# Substitutions in a minibinder against 4'-phosphopantetheinyl transferase

The target was 4'-phosphopantetheinyl transferase from Aeromicrobium.

Target sequence: MPDEAVVHETRRSGAPGQAWALLAEEERRLVPGAGERRRDDWATGRLLAHAALAELDRDVPVLRRGDRGEPLWPASVVGSITHCDGYAACAVTHGGDVRALGIDVEPSLPLPPGVLDVVASPAERRHLTDLADQDASVPWDRLLFCAKEACYKVWFPLERRWLGFDDVTVHLARDGSFEVILDAVARTSLPARLRGRWGERDGVVAAGMHWRPAVGGRSDG

Starting minibinder: MSEESKEKVKKLIKKIKSGKKSKKKLQVDMTASELLELFKENGVEIDEPVEEDLSGDGSLKYLKLKVKGKGELIIIVSNDDDDDDLLD

Here is the predicted structure of the unmutated complex.
């Protein structure tokens, strides 16, 4: 994550229903028909986002959603919300230098059987085998998935179209870094290569990345 | 649902109907309901589809299904808006 990013996280929801009751009615209406689990996830994420935005002095009464469900951040803010069972986080920063920011969290468990073949190329699968030979305690297949999800969250606000797993190549490193390669897909804003950080703690894996264009030059031009 | 994903599914259906080899594991930008409707509209018989959560937030699911004459397919799909969002 960029050093200036504001991050708010929680390891546990409060009692069921508490987060939902704290939301403004307009925010509750953004997920009509949501069941109890979805309501708790939605409310937790929105409350974390409000707390993070308040720290930036950029909070808004209602954080709305776009056509793909994405948060519609206030002007000059970029951010990302993520959750999995038992954990949620929101990261935001000022959008001057940083043009997009993406985070994803996943359970620290292997992917279901057969799913890795959808998520990863043969070269990526060999890469994961090499990593597992060095450290079998990390679910590298799940982490690859997590990194690709974080990448999509950087991609979508800037490119405004779908990005599939086949469009993205990820190289993970044991030091908590990763690189994303996008040269298999057409781009208008993003460079062909991006970097991120990953971590594993307390049954959760997380990946985060951002894009900051080079200072003083035309990186696209 | 993207036009690229519709074309991917239509190509898969053609290969299923002709008996040609095709991918059995793929990703599409559509929901399970949308995918199954495309199979039904194109006369592909599906046996007892199973849909499970994939992502921690439920925004992606995977669908396991048996196609008559082809065997098991595993397809990553988007979740419905009513349950979860892709970018939320």
């Amino acid at each position: 994550m960029p050093d200036e990013a504001v991050v708010h996280e929680t390891r546990r929801s409060g009692a069921p229903g508490q987060a939902w009751a704290l939301l403004a009615e307009e925010e509750r209406r953004l997920v009509p028909g949501a069941g109890e689990r979805r309501r708790d996830d939605w409310a937790t994420g929105r409350l974390l986002a409000h707390a993070a935005l308040a720290e930036l002095d950029r909070d808004v009464p209602v954080l709305r959603r776009g056509d793909r469900g994405e948060p519609l951040w206030p002007a000059s803010v970029v951010g990302s919300i993520t959750h999995c069972d038992g954990y949620a986080a929101c990261a935001v920063t000022h959008g001057g230098d940083v043009r997009a920011l993406g985070i994803d969290v996943e359970p620290s468990l292997p992917l279901p059987p057969g799913v890795l073949d959808v998520v990863a190329s043969p070269a990526e699968r060999r890469h994961l085998t090499d990593l597992a030979d060095q450290d079998a305690s990390v679910p590298w297949d799940r982490l690859l998935f997590c990194a690709k999800e974080a990448c999509y969250k950087v991609w979508f606000p800037l490119e405004r179209r779908w990005l599939g797993f086949d469009d993205v190549t990820v190289h993970l490193a044991r030091d908590g870094s990763f690189e994303v390669i996008l040269d298999a897909v057409a781009r208008t804003s993003l460079p062909a290569r991006l970097r991120g950080r990953w971590g594993e703690r307390d049954g959760v894996v997380a990946a985060g990345m951002h894009w900051r264009p080079a200072v003083g030059g035309r990186s696209d031009g | 649902m993207s036009e690229e994903s519709k074309e991917k599914v239509k190509k898969l259906i053609k290969k299923i109907k002709s008996g040609k080899k095709s991918k059995k594991k793929l990703q599409v930008d559509m929901t399970a309901s949308e995918l199954l409707e495309l199979f039904k509209e194109n006369g592909v018989e599906i046996d007892e589809p199973v849909e499970e959560d994939l992502s921690g937030d439920g925004s992606l699911k995977y669908l396991k299904l048996k196609v008559k004459g082809k065997g098991e397919l595993i397809i990553i799909v988007s979740n419905d808006d009513d349950d979860d969002d892709l970018l939320d």

All structures and outcomes described here are computational predictions, and none has been checked by experiment.

## E51M, Y62Q and D88N

The first candidate combined E to M at position 51, Y to Q at position 62 and D to N at position 88. It ranked far worse than the starting design and could not be placed reliably on the target. Binder Y62 had rested on target P112 and V115, while binder D88 had formed salt bridges with target R38 and R46 and lain against W42. Position 51 had made no lasting contact. An aromatic ring and a charge disappeared together, so no single substitution could be blamed.

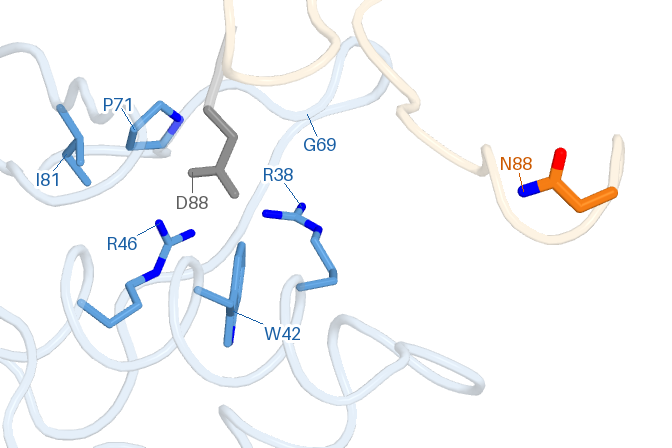
D88N near target R38, W42 and R46, with the variant overlaid on the earlier pose, the old side chain gray, the new one orange and target residues blue. In every panel, a dashed line is a polar contact in that particular model; the text counts only contacts that most of the models share.

## K11E

Changing K to E at position 11 left the ranking about level. This residue in the binder's first helix stayed clear of the target with either charge. Binder D85 lost its contacts with target R65 and G69 at no evident cost, and the starting design remained the running best.

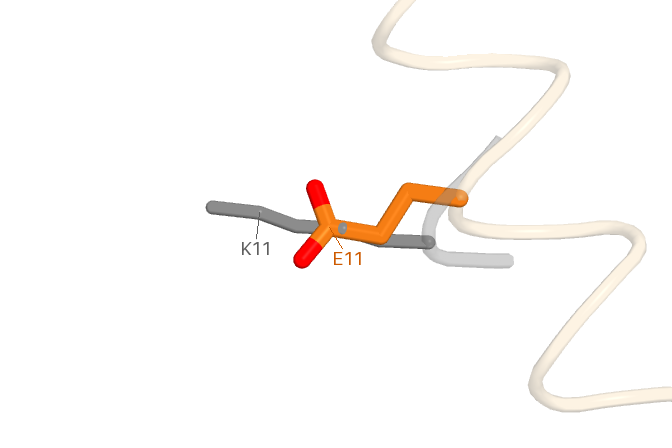
K11E, with no target residue near enough to draw.

## S2T, K25Y and G56S

With S to T at position 2, K to Y at position 25 and G to S at position 56, the candidate ranked much worse. No dependable binding arrangement emerged. Binder S2 had been outside the interface, but K25 had paired with target D117, and the backbone of G56 had hydrogen-bonded to target E106. Tyrosine removed a complementary charge, and serine may have restricted a loop that needed glycine's flexibility, though their effects could not be separated.

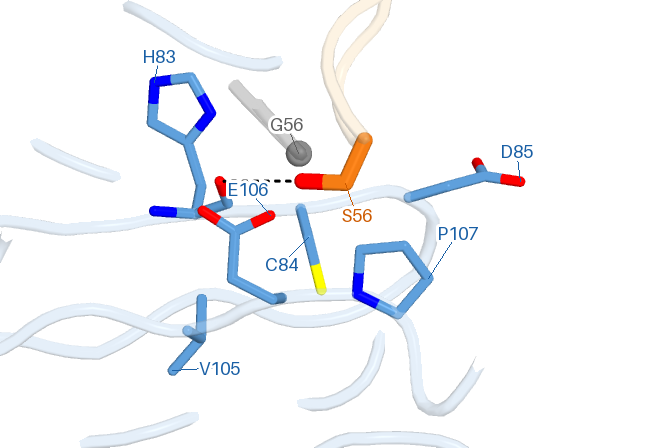
G56S near target H83, E106 and P107.

## K23R, Q27M and G58S

Substituting K to R at position 23, Q to M at position 27 and G to S at position 58 also ranked far worse. The position of the binder became uncertain. Its K23 had formed a salt bridge with target D166, and its Q27 had lain against target W162 and F165, hydrogen-bonding to the latter's backbone. Arginine preserved the charge, whereas methionine lacked glutamine's hydrogen-bonding amide. That loss was one plausible cause, as was a stiffer loop at position 58, which had not itself engaged the target.

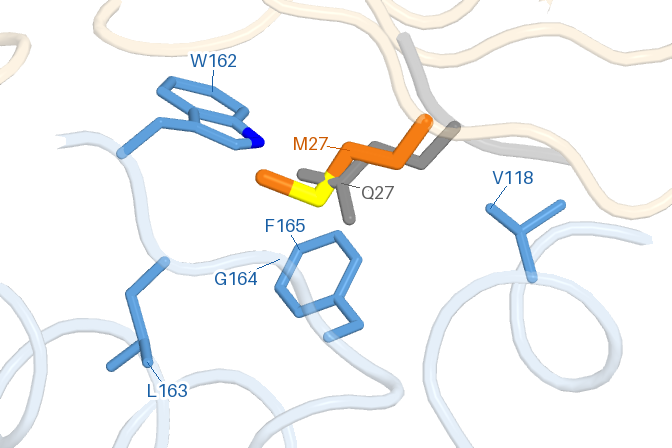
Q27M beside target W162, G164 and F165.

## D83H

D to H at position 83 made little difference to the ranking. The backbone of binder D83 had hydrogen-bonded to target R38, while H83 held no persistent contact. That bond appeared dispensable, but the substitution offered no gain and was not kept.

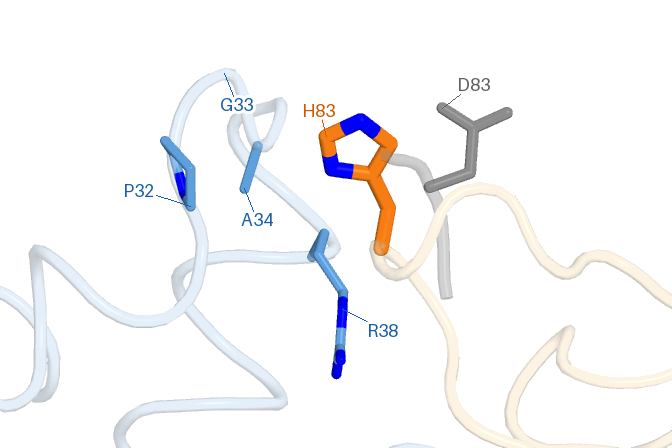
D83H near target G33, A34 and R38.

## K25R, G71Q and D88N

A candidate carrying K to R at position 25, G to Q at position 71 and D to N at position 88 ranked alongside the running best, which stayed in place. Binder R25 lay against target D117 and V118 without lysine's salt bridge, and position 71 remained off the interface. Binder N88 gave up the contacts with target R38, R46 and W42, only grazing G69 and K153. The terminal aspartate was therefore replaceable here, making it unlikely to be the sole cause of the first candidate's decline.

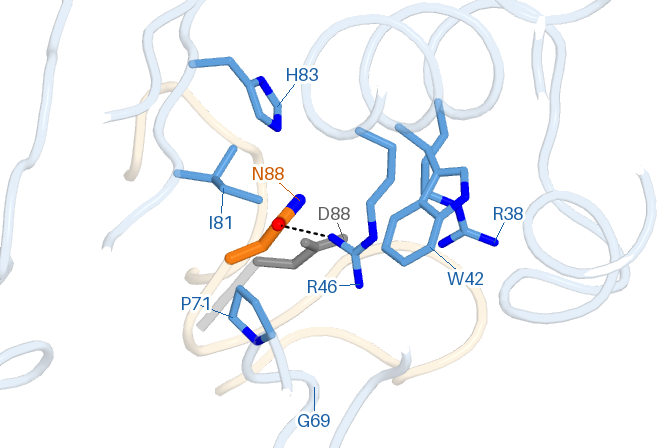
D88N among target R38, W42, R46 and G69.

## L87E

The ranking hardly moved with L to E at position 87, and the substitution was set aside. Binder L87 had nestled against target R68, E70, Y152 and F156, whereas glutamate found no stable partner. Binder D85 also left target G69, and binder D57 approached the similarly charged target D104. The contacts did not explain why these apparent setbacks cost so little.

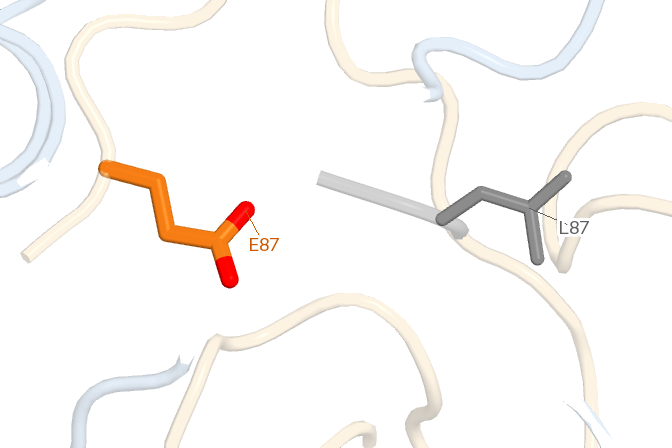
L87E, with the old binder overlaid on the new pose and no target residue close enough to show.

## K25L

On its own, K to L at position 25 ranked far worse. Leucine on the binder's first strand touched target D117 and V118 but could not form lysine's salt bridge, and binder D85 lost its pairing with target R38. Arginine had been tolerated without the bridge to D117, so the likelier problem was a wholly nonpolar side chain beside an acidic group.

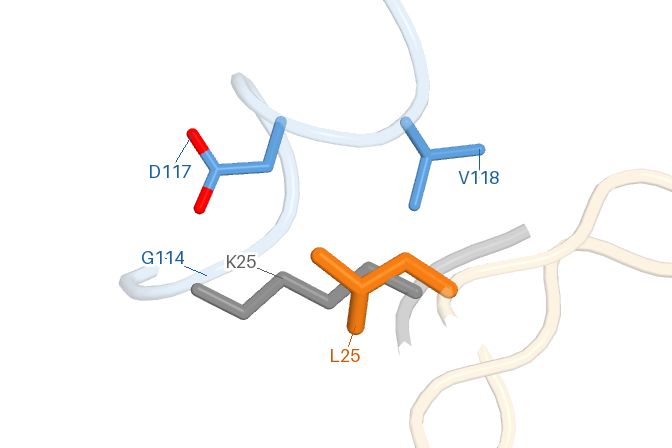
K25L beside target G114, D117 and V118.

## I76V

Shortening I to V at position 76 ranked better, and this candidate became the running best. Both side chains, on the binder's fourth strand, contacted the hydrophobic target residues V118 and F165. Elsewhere, binder D85 lost touch with target G69. Valine retained the branching that suits a strand and may have fitted more comfortably, although the contacts alone did not account for the gain.

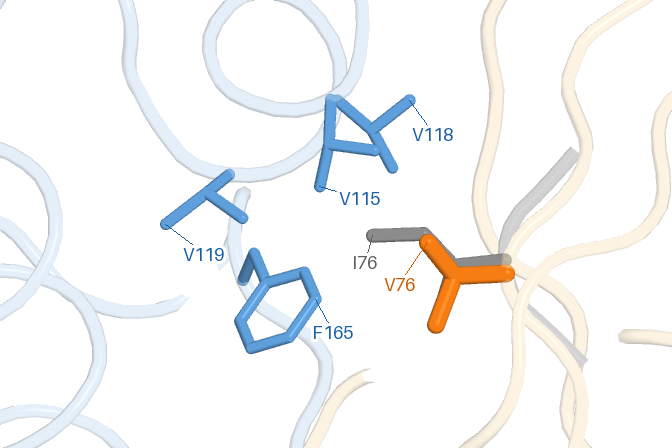
I76V facing target V115, V118 and F165.

## K25H, S78N and D84E

Adding K to H at position 25, S to N at position 78 and D to E at position 84 ranked better again, and all were carried into the new running best. Binder H25 traded the salt bridge for packing against target D117 and V118, with a polar ring that may have suited this mixed surface better than leucine. Binder N78 brushed target R68, which serine had not steadily reached. Position 84 went from skimming target G35 to sitting near D41, a like charge.

Nearby, binder D85 regained target G69, and binder L86 formed a backbone-to-backbone hydrogen bond with target R68. The tail may have settled more favorably, but no one substitution could take the credit.

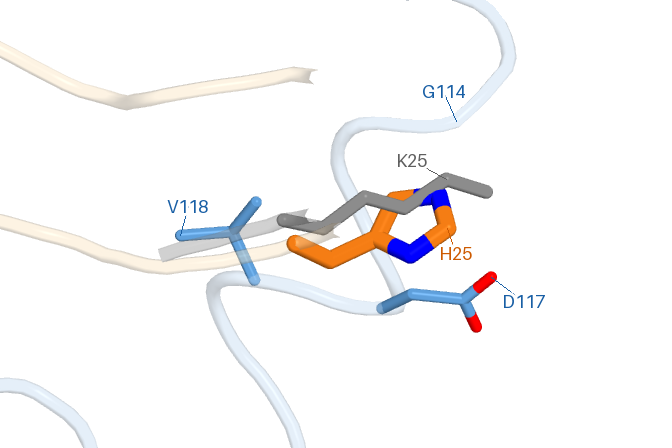
K25H beside target G114, D117 and V118.

## K64F

K to F at position 64 ranked far worse than the running best. The lysine, on the binder's third strand, had no consistent partner, and phenylalanine only skimmed target P113. Meanwhile, the backbone bond between binder L86 and target R68 disappeared. The ring gained little burial and may have disturbed how the binder sat.

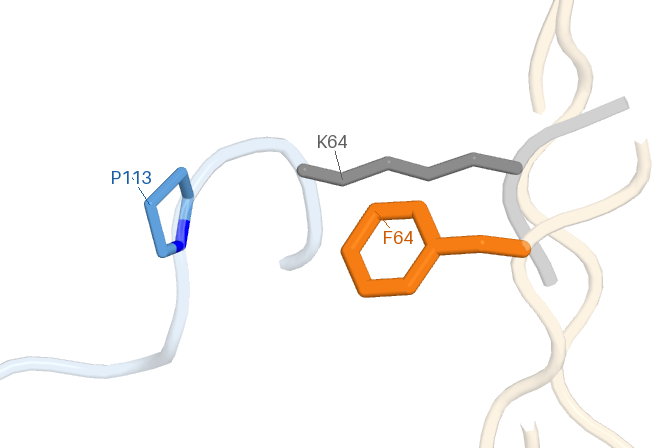
K64F near target P113.

## K11E, E45K and I74V

Together, K to E at position 11, E to K at position 45 and I to V at position 74 ranked about the same and were not retained. Neither reversed charge engaged the target. Binder V74 kept isoleucine's contact with target G114 and added V118. Binder L54 also reached target P112, and binder K64 hydrogen-bonded to the backbone of target P113, yet the added contacts brought no advantage.

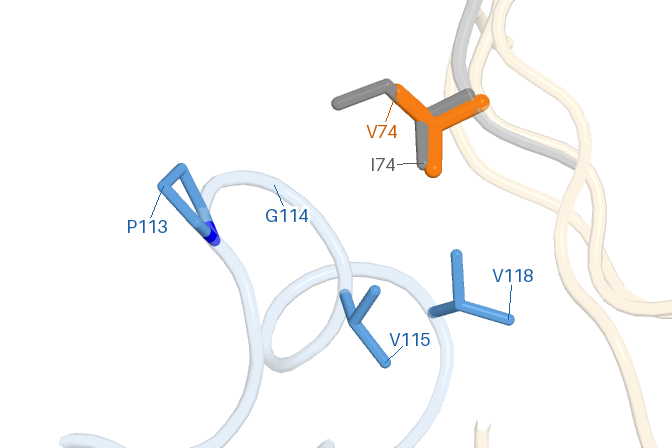
I74V near target P113, G114 and V118.

## K23I, L65M and I74V

The combination of K to I at position 23, L to M at position 65 and I to V at position 74 ranked worse. Binder I23 lost lysine's salt bridge to target D166, position 65 stayed away from the target, and V74 touched target V115 as well as G114. Binder H25 shifted from target V118 to G114, and binder V76 lost target F165. Because V74 had just been tolerated, the missing charge was a reasonable suspect, though an effect of M65 on the fold remained possible.

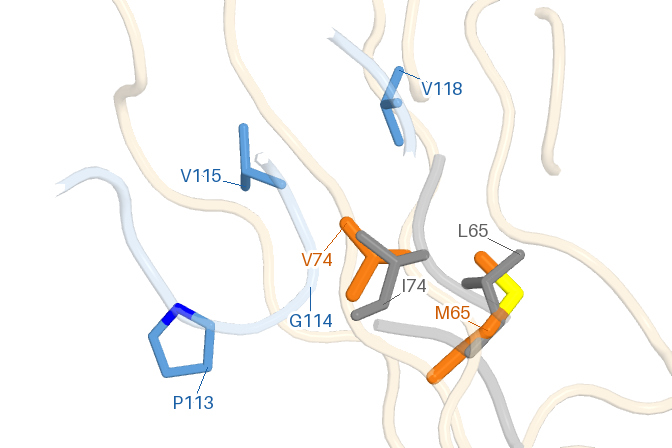
I74V and L65M, with target P113, G114, V115 and V118.

## Y62V

Y to V at position 62 produced no clear change in rank and was not adopted. The smaller binder residue kept target V115 but lost P112, while binder K64 gained a hydrogen bond to the backbone of target P113. A modest hydrophobic side chain thus seemed sufficient here.

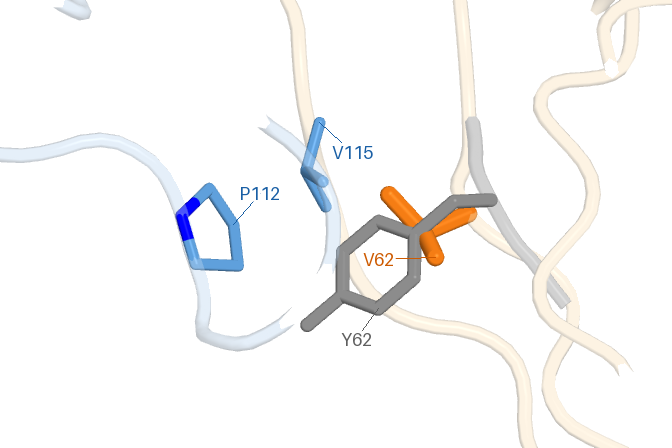
Y62V facing target P112 and V115.

## S55L, D57Y and D88I

Introducing S to L at position 55, D to Y at position 57 and D to I at position 88 gave a candidate that ranked worse. Binder L55 added target V115 to serine's contact with F145. Binder Y57 spread over target H83, C84 and D85, escaping the like charge of D104 but losing a backbone bond to H83. Binder I88 exchanged target P71 and the R46 salt bridge for I81, H83 and a hydrogen bond from its backbone to K153.

Binder L54, however, lost target V115 and F145 and its hydrogen bond to R142. The bulkier residues may have displaced a loop that already fitted well.

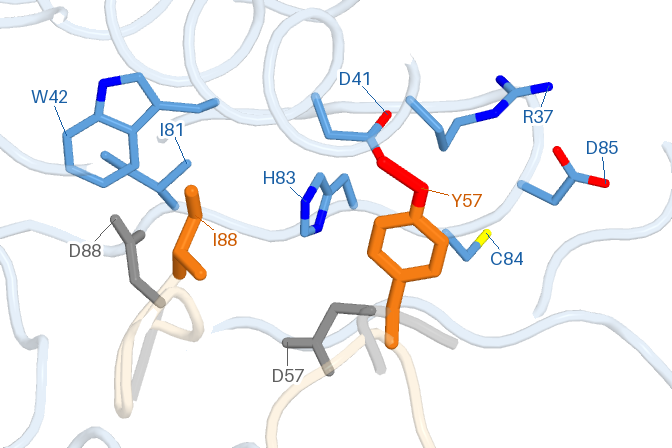
D57Y and D88I near target W42, I81, H83, C84 and D85.

## I74V

Tested alone, I to V at position 74 ranked level with the running best and was not kept. Binder V74 touched target V118 in addition to G114, binder H25 gained G114, and binder K64 bonded to the backbone of target P113. This neutral result supported attributing the earlier decline to the accompanying substitutions at positions 23 and 65.

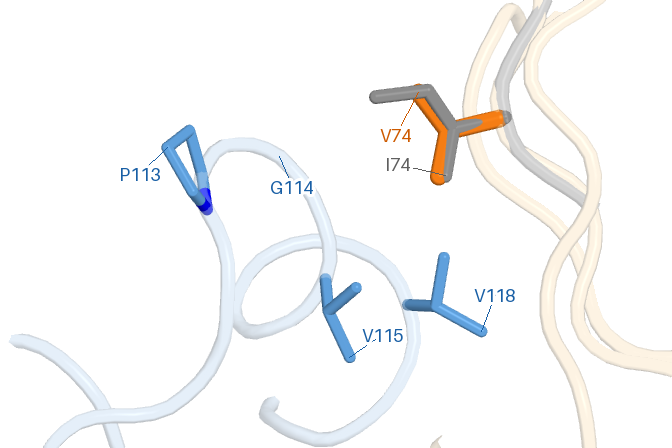
I74V beside target G114, V115 and V118.

## The resulting design

The best design overall carried H25, V76, N78 and E84. It ranked better than the start, and its interface was predicted with confidence.

Final sequence: MSEESKEKVKKLIKKIKSGKKSKKHLQVDMTASELLELFKENGVEIDEPVEEDLSGDGSLKYLKLKVKGKGELIIVVNNDDDDEDLLD

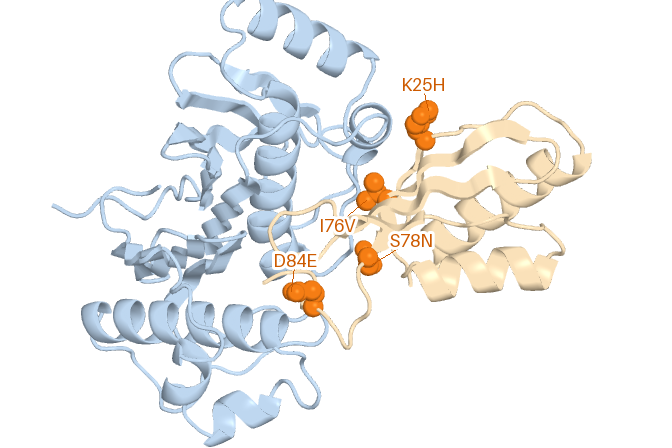
The whole final complex, with the target pale blue, the binder pale orange and side chains that differ from the start as orange spheres.

## What this target wants from a binder

The predictions favored compact hydrophobic side chains against the target surface formed by V115, V118, F145 and F165. Binder L54, L60, Y62, I74 and V76 covered this region and its rim. Valine at position 76 was the only improvement isolated to one substitution, and valine was also tolerated at positions 62 and 74.

Beside target D117, binder position 25 did best with histidine, lysine or arginine, all polar and able to carry positive charge. The predictions also supported keeping binder K23 opposite target D166, Q27 against target W162 and F165, and small residues at positions 55 to 58, although that evidence came from combined substitutions.

Binder D29, D53, D85 and D88 paired with target arginines, and the backbone of binder L86 and L87 held target R68. The tail was nevertheless forgiving, accepting H83, E87 or N88 in separate candidates. The predictions argued most clearly against leucine at position 25 and phenylalanine at position 64, and more tentatively against losing the charge at position 23 or adding bulk beside L54.